# Side-chain swaps in an antibody Fv against a Pedobacter VRR-NUC protein

The target was a VRR-NUC domain-containing protein from an unclassified Pedobacter, possibly just one domain of it. The site was a mostly helical surface with an adjoining loop.

Target sequence: MEFRDQSEVAIQSKAYVNLWNNRPDLRGRVFAINNNSQNSIKGALNKSMGVLPGVADMAFILNNGGILWIEWKTPTGSQSKQQIEWEKTITQLGHTYVIVHSEQEFLLVIDQYNA

Starting Fv: VH: QVQLQQSGAELVKPGASVKLSCKASGYTFTKFYMYWVKQRPGQGLEWIGEIYPKNGNTNFNEKFKSKATLTVDKSSSTAYMQLSSLTSEDSAVYYCTRFSDSGYWGQGTLVTVSA VL: DIQMTQSPASLSVSVGETVTITCRASENVGYFLAWYQQKQGKSPQLLVYAVSFLADGVPSRFSGSGSGTQYSLKINSLQSEDFGSYYCQHNGYYSATFGGGTKLEIK

Co-folded model of the target and the binder:
Amino acid sequence: MEFRDQSEVAIQSKAYVNLWNNRPDLRGRVFAINNNSQNSIKGALNKSMGVLPGVADMAFILNNGGILWIEWKTPTGSQSKQQIEWEKTITQLGHTYVIVHSEQEFLLVIDQYNA
Amino acid sequence: QVQLQQSGAELVKPGASVKLSCKASGYTFTKFYMYWVKQRPGQGLEWIGEIYPKNGNTNFNEKFKSKATLTVDKSSSTAYMQLSSLTSEDSAVYYCTRFSDSGYWGQGTLVTVSA
Amino acid sequence: DIQMTQSPASLSVSVGETVTITCRASENVGYFLAWYQQKQGKSPQLLVYAVSFLADGVPSRFSGSGSGTQYSLKINSLQSEDFGSYYCQHNGYYSATFGGGTKLEIK
């Protein structure tokens, strides 16, 4: 099992803190998904509870009732094999998946899909 | 440039009320919380409350819930705080601010309560 | 209600020294932690947001760190313009709380 990049966690967390404090219309509509299992006994429990590596980092509940799936990466980061496979699966089913590399991209994507 | 321009100093008598203003410019006033903070002379910062200008919803520090009333005028992009039943404990500088990663603060309004 | 306990309350130091100010939260605040600087007679100014992210224009001699309930602001190679008061702040989930402040004075 691979651990998530700590700079990704910090960037995502900073973006979420800023969004929570400044975008009241988005509270409860943007949230993180536990998609990381540690290589431990707790990690095995998480997997049996349905925590799945490769699932997007965040969901955004849209005005139209849909969901935007958001993956975070550092500016130079790339998807894991599991992330590529999951993206392929859900996009073939007609769902929308985006990758953001910065808070600026995240906010642009949020505004684009909040129309 | 984002600016928060606050009203001028106030000298008021105990038992009276005062209404302070905070005019916002350089951003979309209705999209962000406005926060109010109290600072007594030589002392630290205390959060009073917050208002969401789009709909007027407020949250307060319980200490200030009966003391302060927060309102907005969307057409002038101005937030207001009314302080009632003034006592010497209300003598302070009052700030409006956005708790954002950019840290926008008004210049402060001095309120002096004197018999 | 989250309590923020800041230490030291005051500190007398010389230009060029390294300073660390600490802030303890009564419970885990995660990334909902900021640091402000306030110079005498001026509004507070944001230094650090979300634990470790410097605000625009803040010199790299400032750094924030911490997790859980314990957080720190470090100032390397103190400059004359760094004297003033410093506040930590928790700001999340319908409340905000400031630490009691640290007054940084020239020795």
């Amino acid at each position: 099992m691979e651990f998530r990049d700590q700079s990704e966690v910090a960037i995502q967390s900073k973006a979420y803190v800023n969004l929570w404090n400044n975008r009241p219309d988005l509270r409860g509509r943007v949230f993180a998904i536990n998609n990381n299992s540690q290589n431990s006994i707790k990690g095995a429990l998480n997997k049996s509870m349905g925590v799945l590596p490769g699932v997007a980092d965040m969901a955004f509940i849209l005005n139209n009732g849909g969901i935007l799936w958001i993956e975070w990466k550092t500016p130079t980061g790339s998807q894991s094999k599991q992330q590529i496979e999951w993206e392929k699966t859900i996009t073939q089913l007609g769902h929308t998946y985006v990758i953001v590399h910065s808070e600026q991209e995240f906010l642009l994507v949020i505004d684009q899909y909040n129309a | 440039q984002v600016q928060l321009q606050q009203s001028g100093a106030e000298l008021v008598k105990p038992g009276a009320s005062v209404k302070l203003s905070c005019k916002a410019s350089g951003y979309t006033f209705t999209k962000f919380y406005m926060y109010w903070v109290k600072q007594r002379p030589g002392q630290g910062l205390e959060w009073i409350g917050e208002i969401y200008p789009k709909n007027g919803n407020t949250n307060f520090n319980e200490k200030f819930k009966s003391k302060a009333t927060l309102t907005v005028d969307k057409s002038s992009s101005t937030a207001y705080m009314q302080l009632s039943s003034l006592t010497s404990e209300d003598s302070a500088v009052y700030y409006c601010t956005r708790f954002s990663d950019s840290g926008y603060w008004g210049q402060g309004t001095l309120v002096t309560v004197s018999a | 209600d989250i309590q923020m306990t800041q230490s030291p309350a005051s500190l007398s130091v010389s230009v060029g020294e390294t300073v660390t100010i600490t802030c303890r939260a009564s419970e885990n605040v995660g990334y909902f932690l900021a640091w402000y600087q306030q110079k005498q007679g001026k509004s507070p100014q944001l230094l650090v947001y979300a634990v470790s992210f410097l605000a625009d224009g803040v010199p790299s001699r400032f750094s924030g760190s911490g997790s859980g309930t314990q957080y720190s602001l470090k100032i390397n190679s103190l400059q004359s313009e760094d004297f003033g008061s410093y506040y930590c702040q928790h700001n999340g989930y319908y409340s905000a709380t400031f630490g009691g402040g640290t007054k940084l004075e020239i020795k």

Numbering runs sequentially along each chain rather than by an antibody scheme. Binder residues are marked VH or VL, and unmarked residues belong to the target. Every structure and binding outcome described here was computed, not measured. Each variant was built on and compared with the reference, the best design up to that point.

## VH R98G

With VH R98G in place, the binder was predicted to underperform the reference. The arginine, at the base of CDR-H3, had only grazed Asn22, yet the glycine variant could not be placed reliably on the target. The arginine may have supported the loop's shape, which flexible glycine would do poorly.

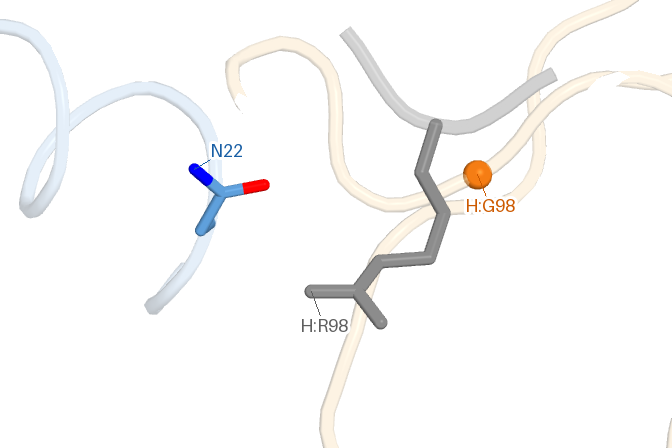
VH R98G near Asn22, with the old side chain in gray, the new one in orange and target residues in blue. In every panel, a dashed line is a polar contact in that particular model; a bond that most other predictions lack is treated as absent in the text.

## VL Y49Q and VL Y93W

Assessed together, VL Y49Q and VL Y93W performed like the reference in the predictions and were not kept. Framework VL Tyr49 had packed against Lys14, Val17 and Asn18 and hydrogen-bonded to Asn21. Glutamine reached only Lys14, though it added a hydrogen bond there. In CDR-L3, tryptophan lay against Trp20 as tyrosine had, while VH Asp101 lost its packing on Lys14 and Asn18. The swaps may have been neutral or may have offset each other.

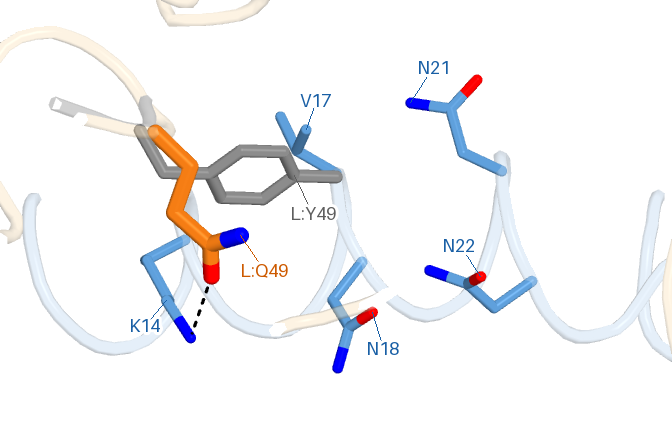
VL Y49Q with Lys14, Val17, Asn18 and Asn21.

## VH D101G and VL Y93I

Combining VH D101G with VL Y93I greatly impaired predicted binding. VH Asp101, in CDR-H3, had packed against Lys14 and Asn18 and formed a salt bridge with Lys14, despite the like charge of nearby Glu103. VL Tyr93 had rested on Trp20. The variant had no dependable pose, and losing the carboxylate, the aromatic ring or both could have been responsible.

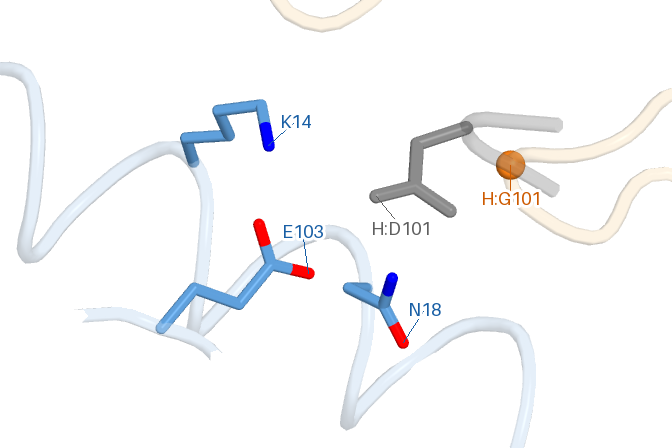
VH D101G with Lys14, Asn18 and Glu103.

## VH E50L and VL Y31F

The variant carrying VH E50L and VL Y31F probably bound less strongly, by prediction. VH Glu50, in CDR-H2, had brushed Arg27, whereas leucine made no lasting contact. In CDR-L1, phenylalanine preserved tyrosine's packing on Ala10 and Ser13. Elsewhere, VH Tyr35 lost its hydrogen bond to the Asn21 backbone and VL Tyr94 left Trp20. Removing an acid near Arg27 may have mattered, but neither swap was isolated.

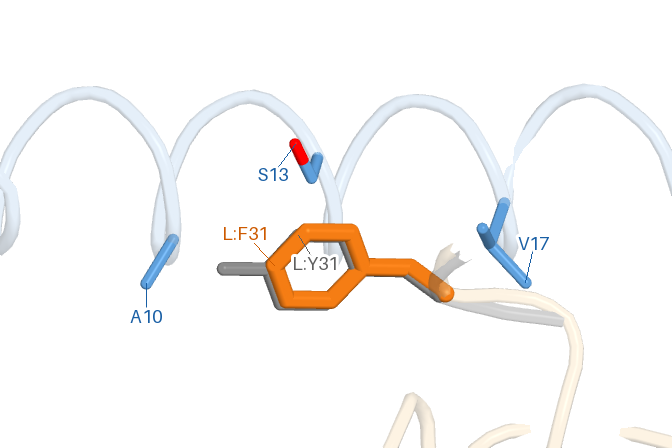
VL Y31F with Ala10, Ser13 and Val17.

## VL F32Y

As for VL F32Y, the binder was predicted to hold the target more loosely. Both rings packed against Val17 and Trp20 from CDR-L1, and VH Lys31 even gained a salt bridge with Asp111, so the contacts did not explain the decline. The added hydroxyl may have been awkward to bury on this hydrophobic patch.

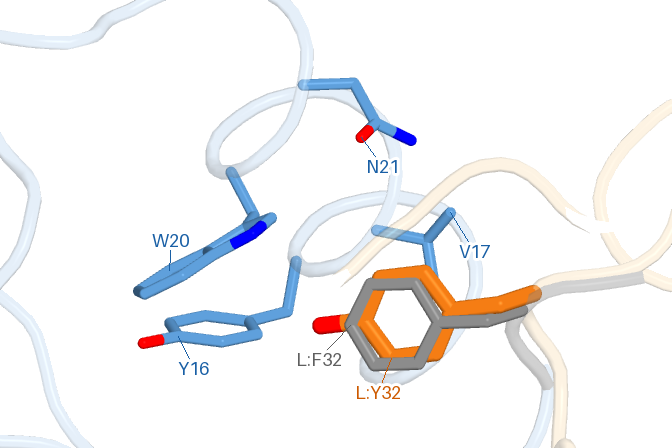
VL F32Y with Tyr16, Val17, Trp20 and Asn21.

## VH F32L and VL F32W

The variant with VH F32L and VL F32W was predicted to engage the target more strongly and became the reference. Leucine retained the CDR-H1 contact with Asn22, while tryptophan extended the CDR-L1 packing from Val17 and Trp20 to Tyr16. The pose shifted, giving up hydrogen bonds from VH Tyr33 to Arg27, VH Tyr35 to Asn21 and the VH Phe99 backbone to Asn22. Broader aromatic packing plausibly outweighed these losses, although the gain could be assigned only to the pair.

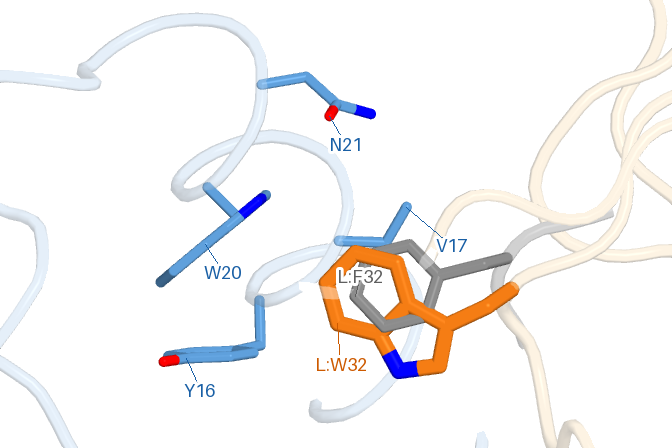
VL F32W with Tyr16, Val17, Trp20 and Asn21.

## VL Y31F and VL Y49R

With VL Y31F and VL Y49R in place, the modelled binder fell short of the new reference. Phenylalanine again kept the contacts with Ala10 and Ser13. VL Tyr49 had been packing against Lys14 and Asn18; arginine lost Asn18 and formed a salt bridge with Glu103, but brought its positive charge close to Lys14. That repulsion may have hurt, as may the missing VL Tyr31 hydroxyl.

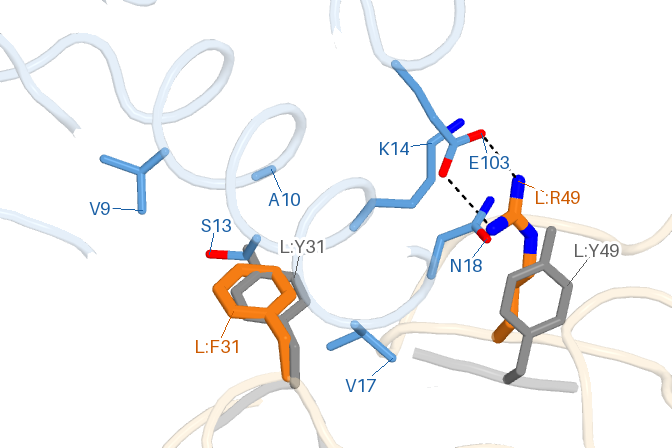
VL Y31F and VL Y49R with Ala10, Ser13, Lys14, Asn18 and Glu103.

## VH K31V and VL Y93L

Evaluated as a pair, VH K31V and VL Y93L were predicted to underperform the reference. In CDR-H1, valine skimmed Asn22 and Pro24 much as lysine had, and leucine took over tyrosine's packing on Trp20. New hydrogen bonds from VH Asp101 to Asn18 and VL Tyr49 to Asn21 left the decline unexplained. Trp20 may prefer an aromatic partner, but VL position 93 was never changed alone.

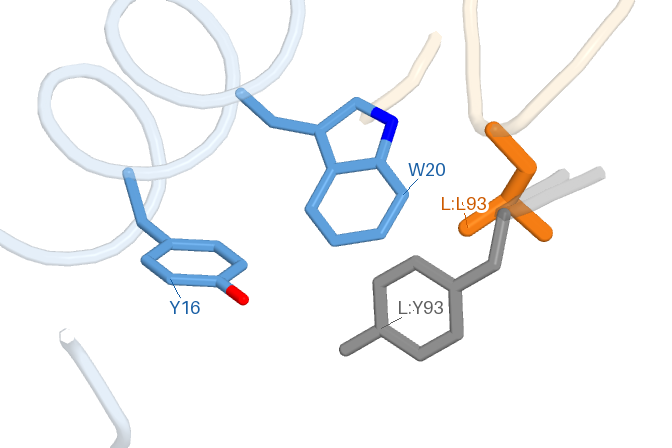
VL Y93L with Tyr16 and Trp20.

## VH Y52R

VH Y52R impaired predicted binding. Arginine packed against Pro24 from CDR-H2, as tyrosine had, but the pose shifted. VH Asp101 gained a salt bridge with Lys14 and a backbone hydrogen bond to Asn18, evidently not enough to compensate. A flat aromatic ring probably suited the proline better than a flexible, charged chain.

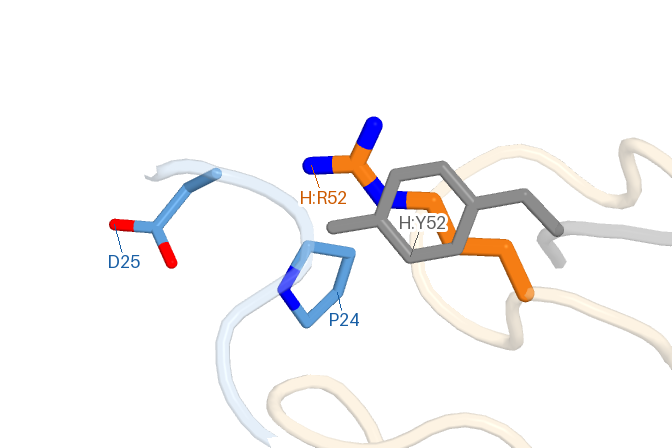
VH Y52R with Pro24 and Asp25.

## VL G92F

The VL G92F variant was expected to bind less strongly. The CDR-L3 glycine had lain at the fringe of Trp20, and phenylalanine found no consistent target contact. The ring thus added bulk without adding interface, and may have disturbed a loop conformation that depended on glycine.

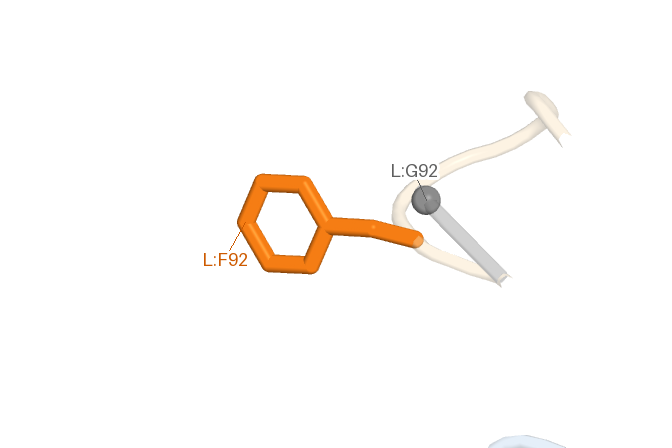
VL G92F, with no target residue close enough to be drawn.

## VL W32R

Turning to VL W32R, the predicted hold on the target was far looser. Tryptophan had packed against Tyr16, Val17 and Trp20, all of which arginine merely grazed, and a new hydrogen bond from VL Tyr49 to Lys14 did not make up for it. This single swap suggested that the patch needed a broad, largely nonpolar ring.

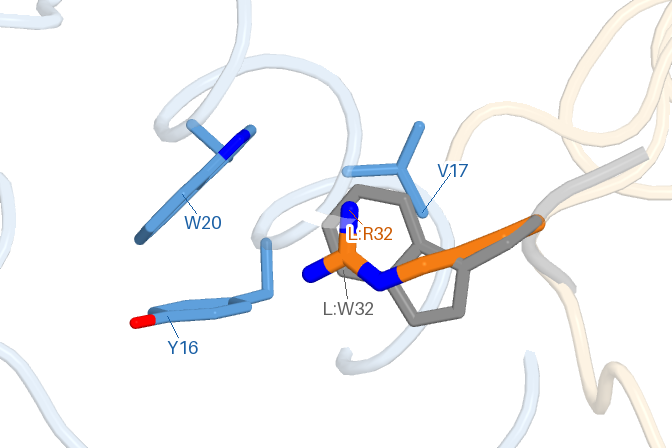
VL W32R with Tyr16, Val17 and Trp20.

## VL N91Q

The VL N91Q variant engaged the target more strongly in the predictions and became the reference. In the shifted pose, the CDR-L3 asparagine had scarcely reached Trp20 and Asn21. Glutamine hydrogen-bonded to Asn21, and VL Tyr49 gained a hydrogen bond to Lys14. One extra methylene apparently brought the same amide chemistry within range.

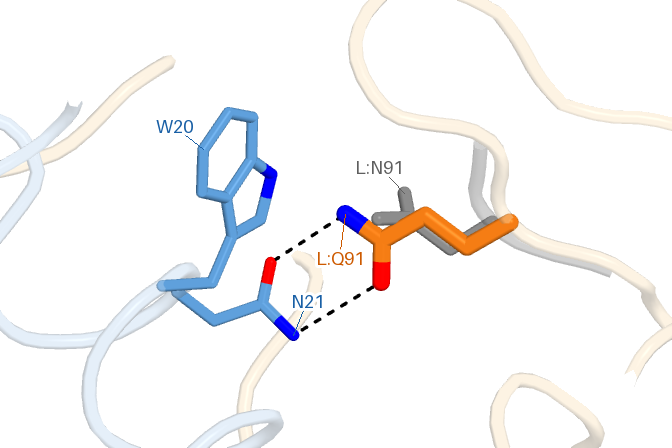
VL N91Q with Trp20 and Asn21.

## VH Y35S

With VH Y35S in place, the binder was predicted to outperform the reference and replaced it. The CDR-H1 tyrosine had by then only brushed Asn21 and Arg27, and serine made no stable contact. VH Asp101, however, gained packing and a salt bridge with Lys14, plus a backbone hydrogen bond to Asn18. Hydrogen bonds from VH Tyr52 to the Asp25 backbone and VL Tyr49 to Lys14 disappeared. The benefit seemed indirect, perhaps because removing an underused ring let CDR-H3 settle.

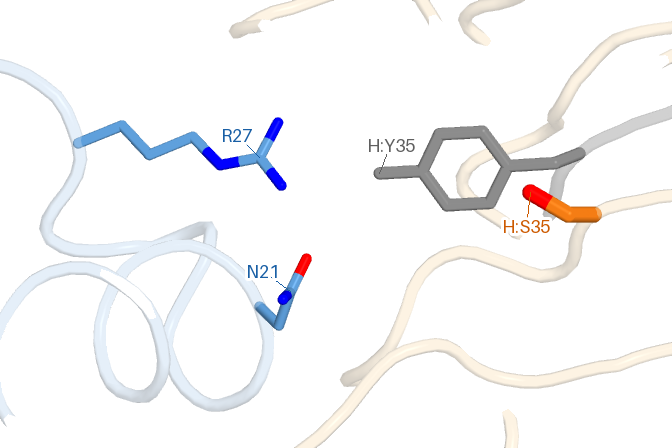
VH Y35S with Asn21 and Arg27.

## VH F99H

When VH F99H was assessed, predicted binding fell below that of the reference. Both side chains only skirted Asn21 from CDR-H3. The two hydrogen bonds lost with VH Y35S returned, but VH Asp101 gave up its Lys14 contacts and its backbone bond to Asn18, bonding to Asn22 instead. Phenylalanine may have helped position the loop.

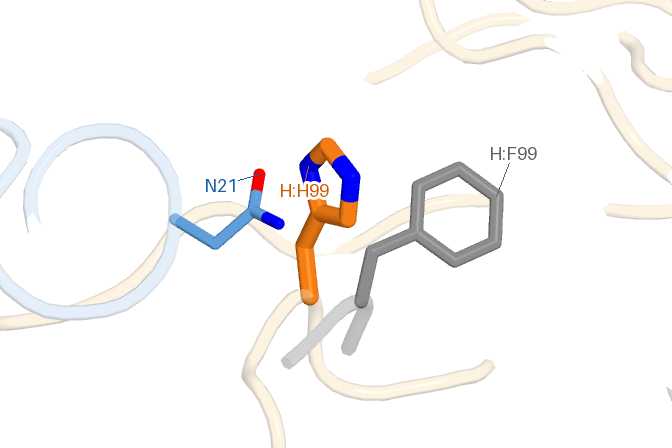
VH F99H near Asn21, with the old binder laid onto the new pose.

## VL Y31M

VL Y31M sharply impaired predicted binding. Tyrosine had covered Ala10 and Ser13, whereas methionine left Ala10 and lay against Ser13 and Lys14. VH Asp101 again lost its Lys14 contacts and its backbone bond to Asn18. The flexible side chain may have both covered the helix less well and intruded on the lysine.

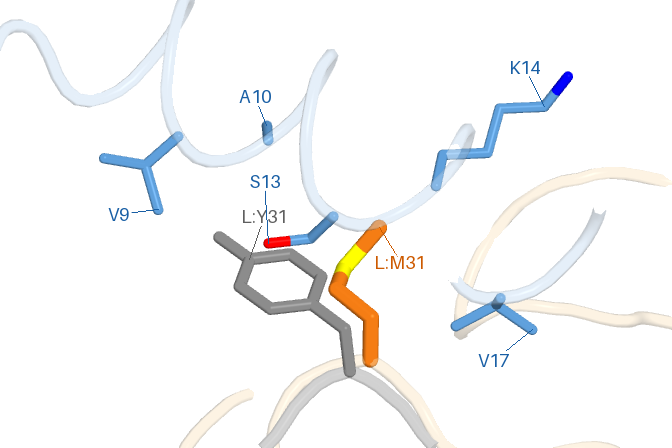
VL Y31M with Ala10, Ser13 and Lys14.

## VH F99Q

The VH F99Q variant was expected to bind less strongly. Where phenylalanine had only grazed Asn21, glutamine formed a hydrogen bond to Arg27. Yet VH Asp101 again traded its Lys14 contacts and Asn18 backbone bond for a bond to Asn22. Both polar replacements therefore pointed to a structural role for the hydrophobic ring.

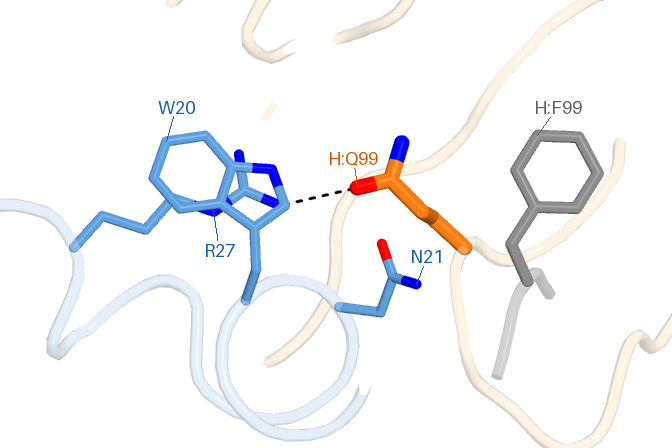
VH F99Q with Trp20, Asn21 and Arg27.

## What the target wants from a binder

The best design carried VH F32L, VH Y35S, VL F32W and VL N91Q. It had a confidently modelled interface and was predicted to bind far better than the starting Fv.

Final Fv: VH: QVQLQQSGAELVKPGASVKLSCKASGYTFTKLYMSWVKQRPGQGLEWIGEIYPKNGNTNFNEKFKSKATLTVDKSSSTAYMQLSSLTSEDSAVYYCTRFSDSGYWGQGTLVTVSA VL: DIQMTQSPASLSVSVGETVTITCRASENVGYWLAWYQQKQGKSPQLLVYAVSFLADGVPSRFSGSGSGTQYSLKINSLQSEDFGSYYCQHQGYYSATFGGGTKLEIK

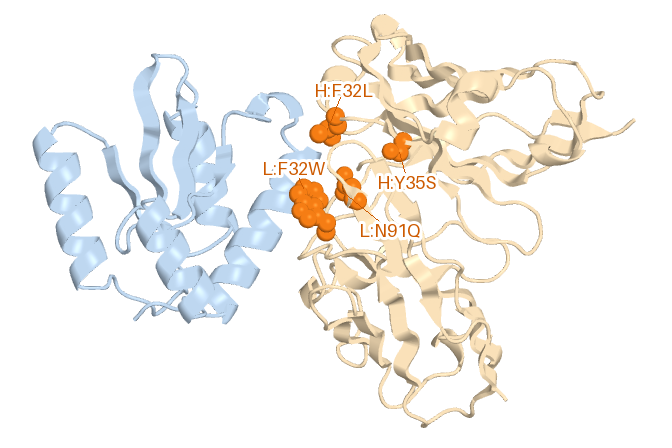
The whole final complex, with the target in pale blue, the binder in pale orange and the side chains that differ from the start as orange spheres.

The predictions favored aromatic coverage of the helical face, most clearly VL Trp32 over Tyr16, Val17 and Trp20, and VL Tyr31 over Ala10 and Ser13. VL Tyr93 and VL Tyr94 also packed against Trp20, while VL Tyr49 and VL Phe53 lay along Lys14. Pro24 was met by VH Tyr33 and VH Tyr52, and Asn22 by VH Leu32.

Among polar contacts, the predictions favored an amide long enough to reach Asn21, as in VL Gln91, and an acid beside Lys14 and Asn18, as in VH Asp101, although that residue was never tested alone. Behind the interface, they favored small serine at VH 35 and the retention of VH Arg98, VH Phe99 and VL Gly92.

They argued against replacing the contacting rings with charged or flexible chains, adding a hydroxyl at VL 32 and, less certainly, placing positive charge near Lys14. A new hydrogen bond or salt bridge was not enough by itself, since several variants gained one and were still predicted to bind less well.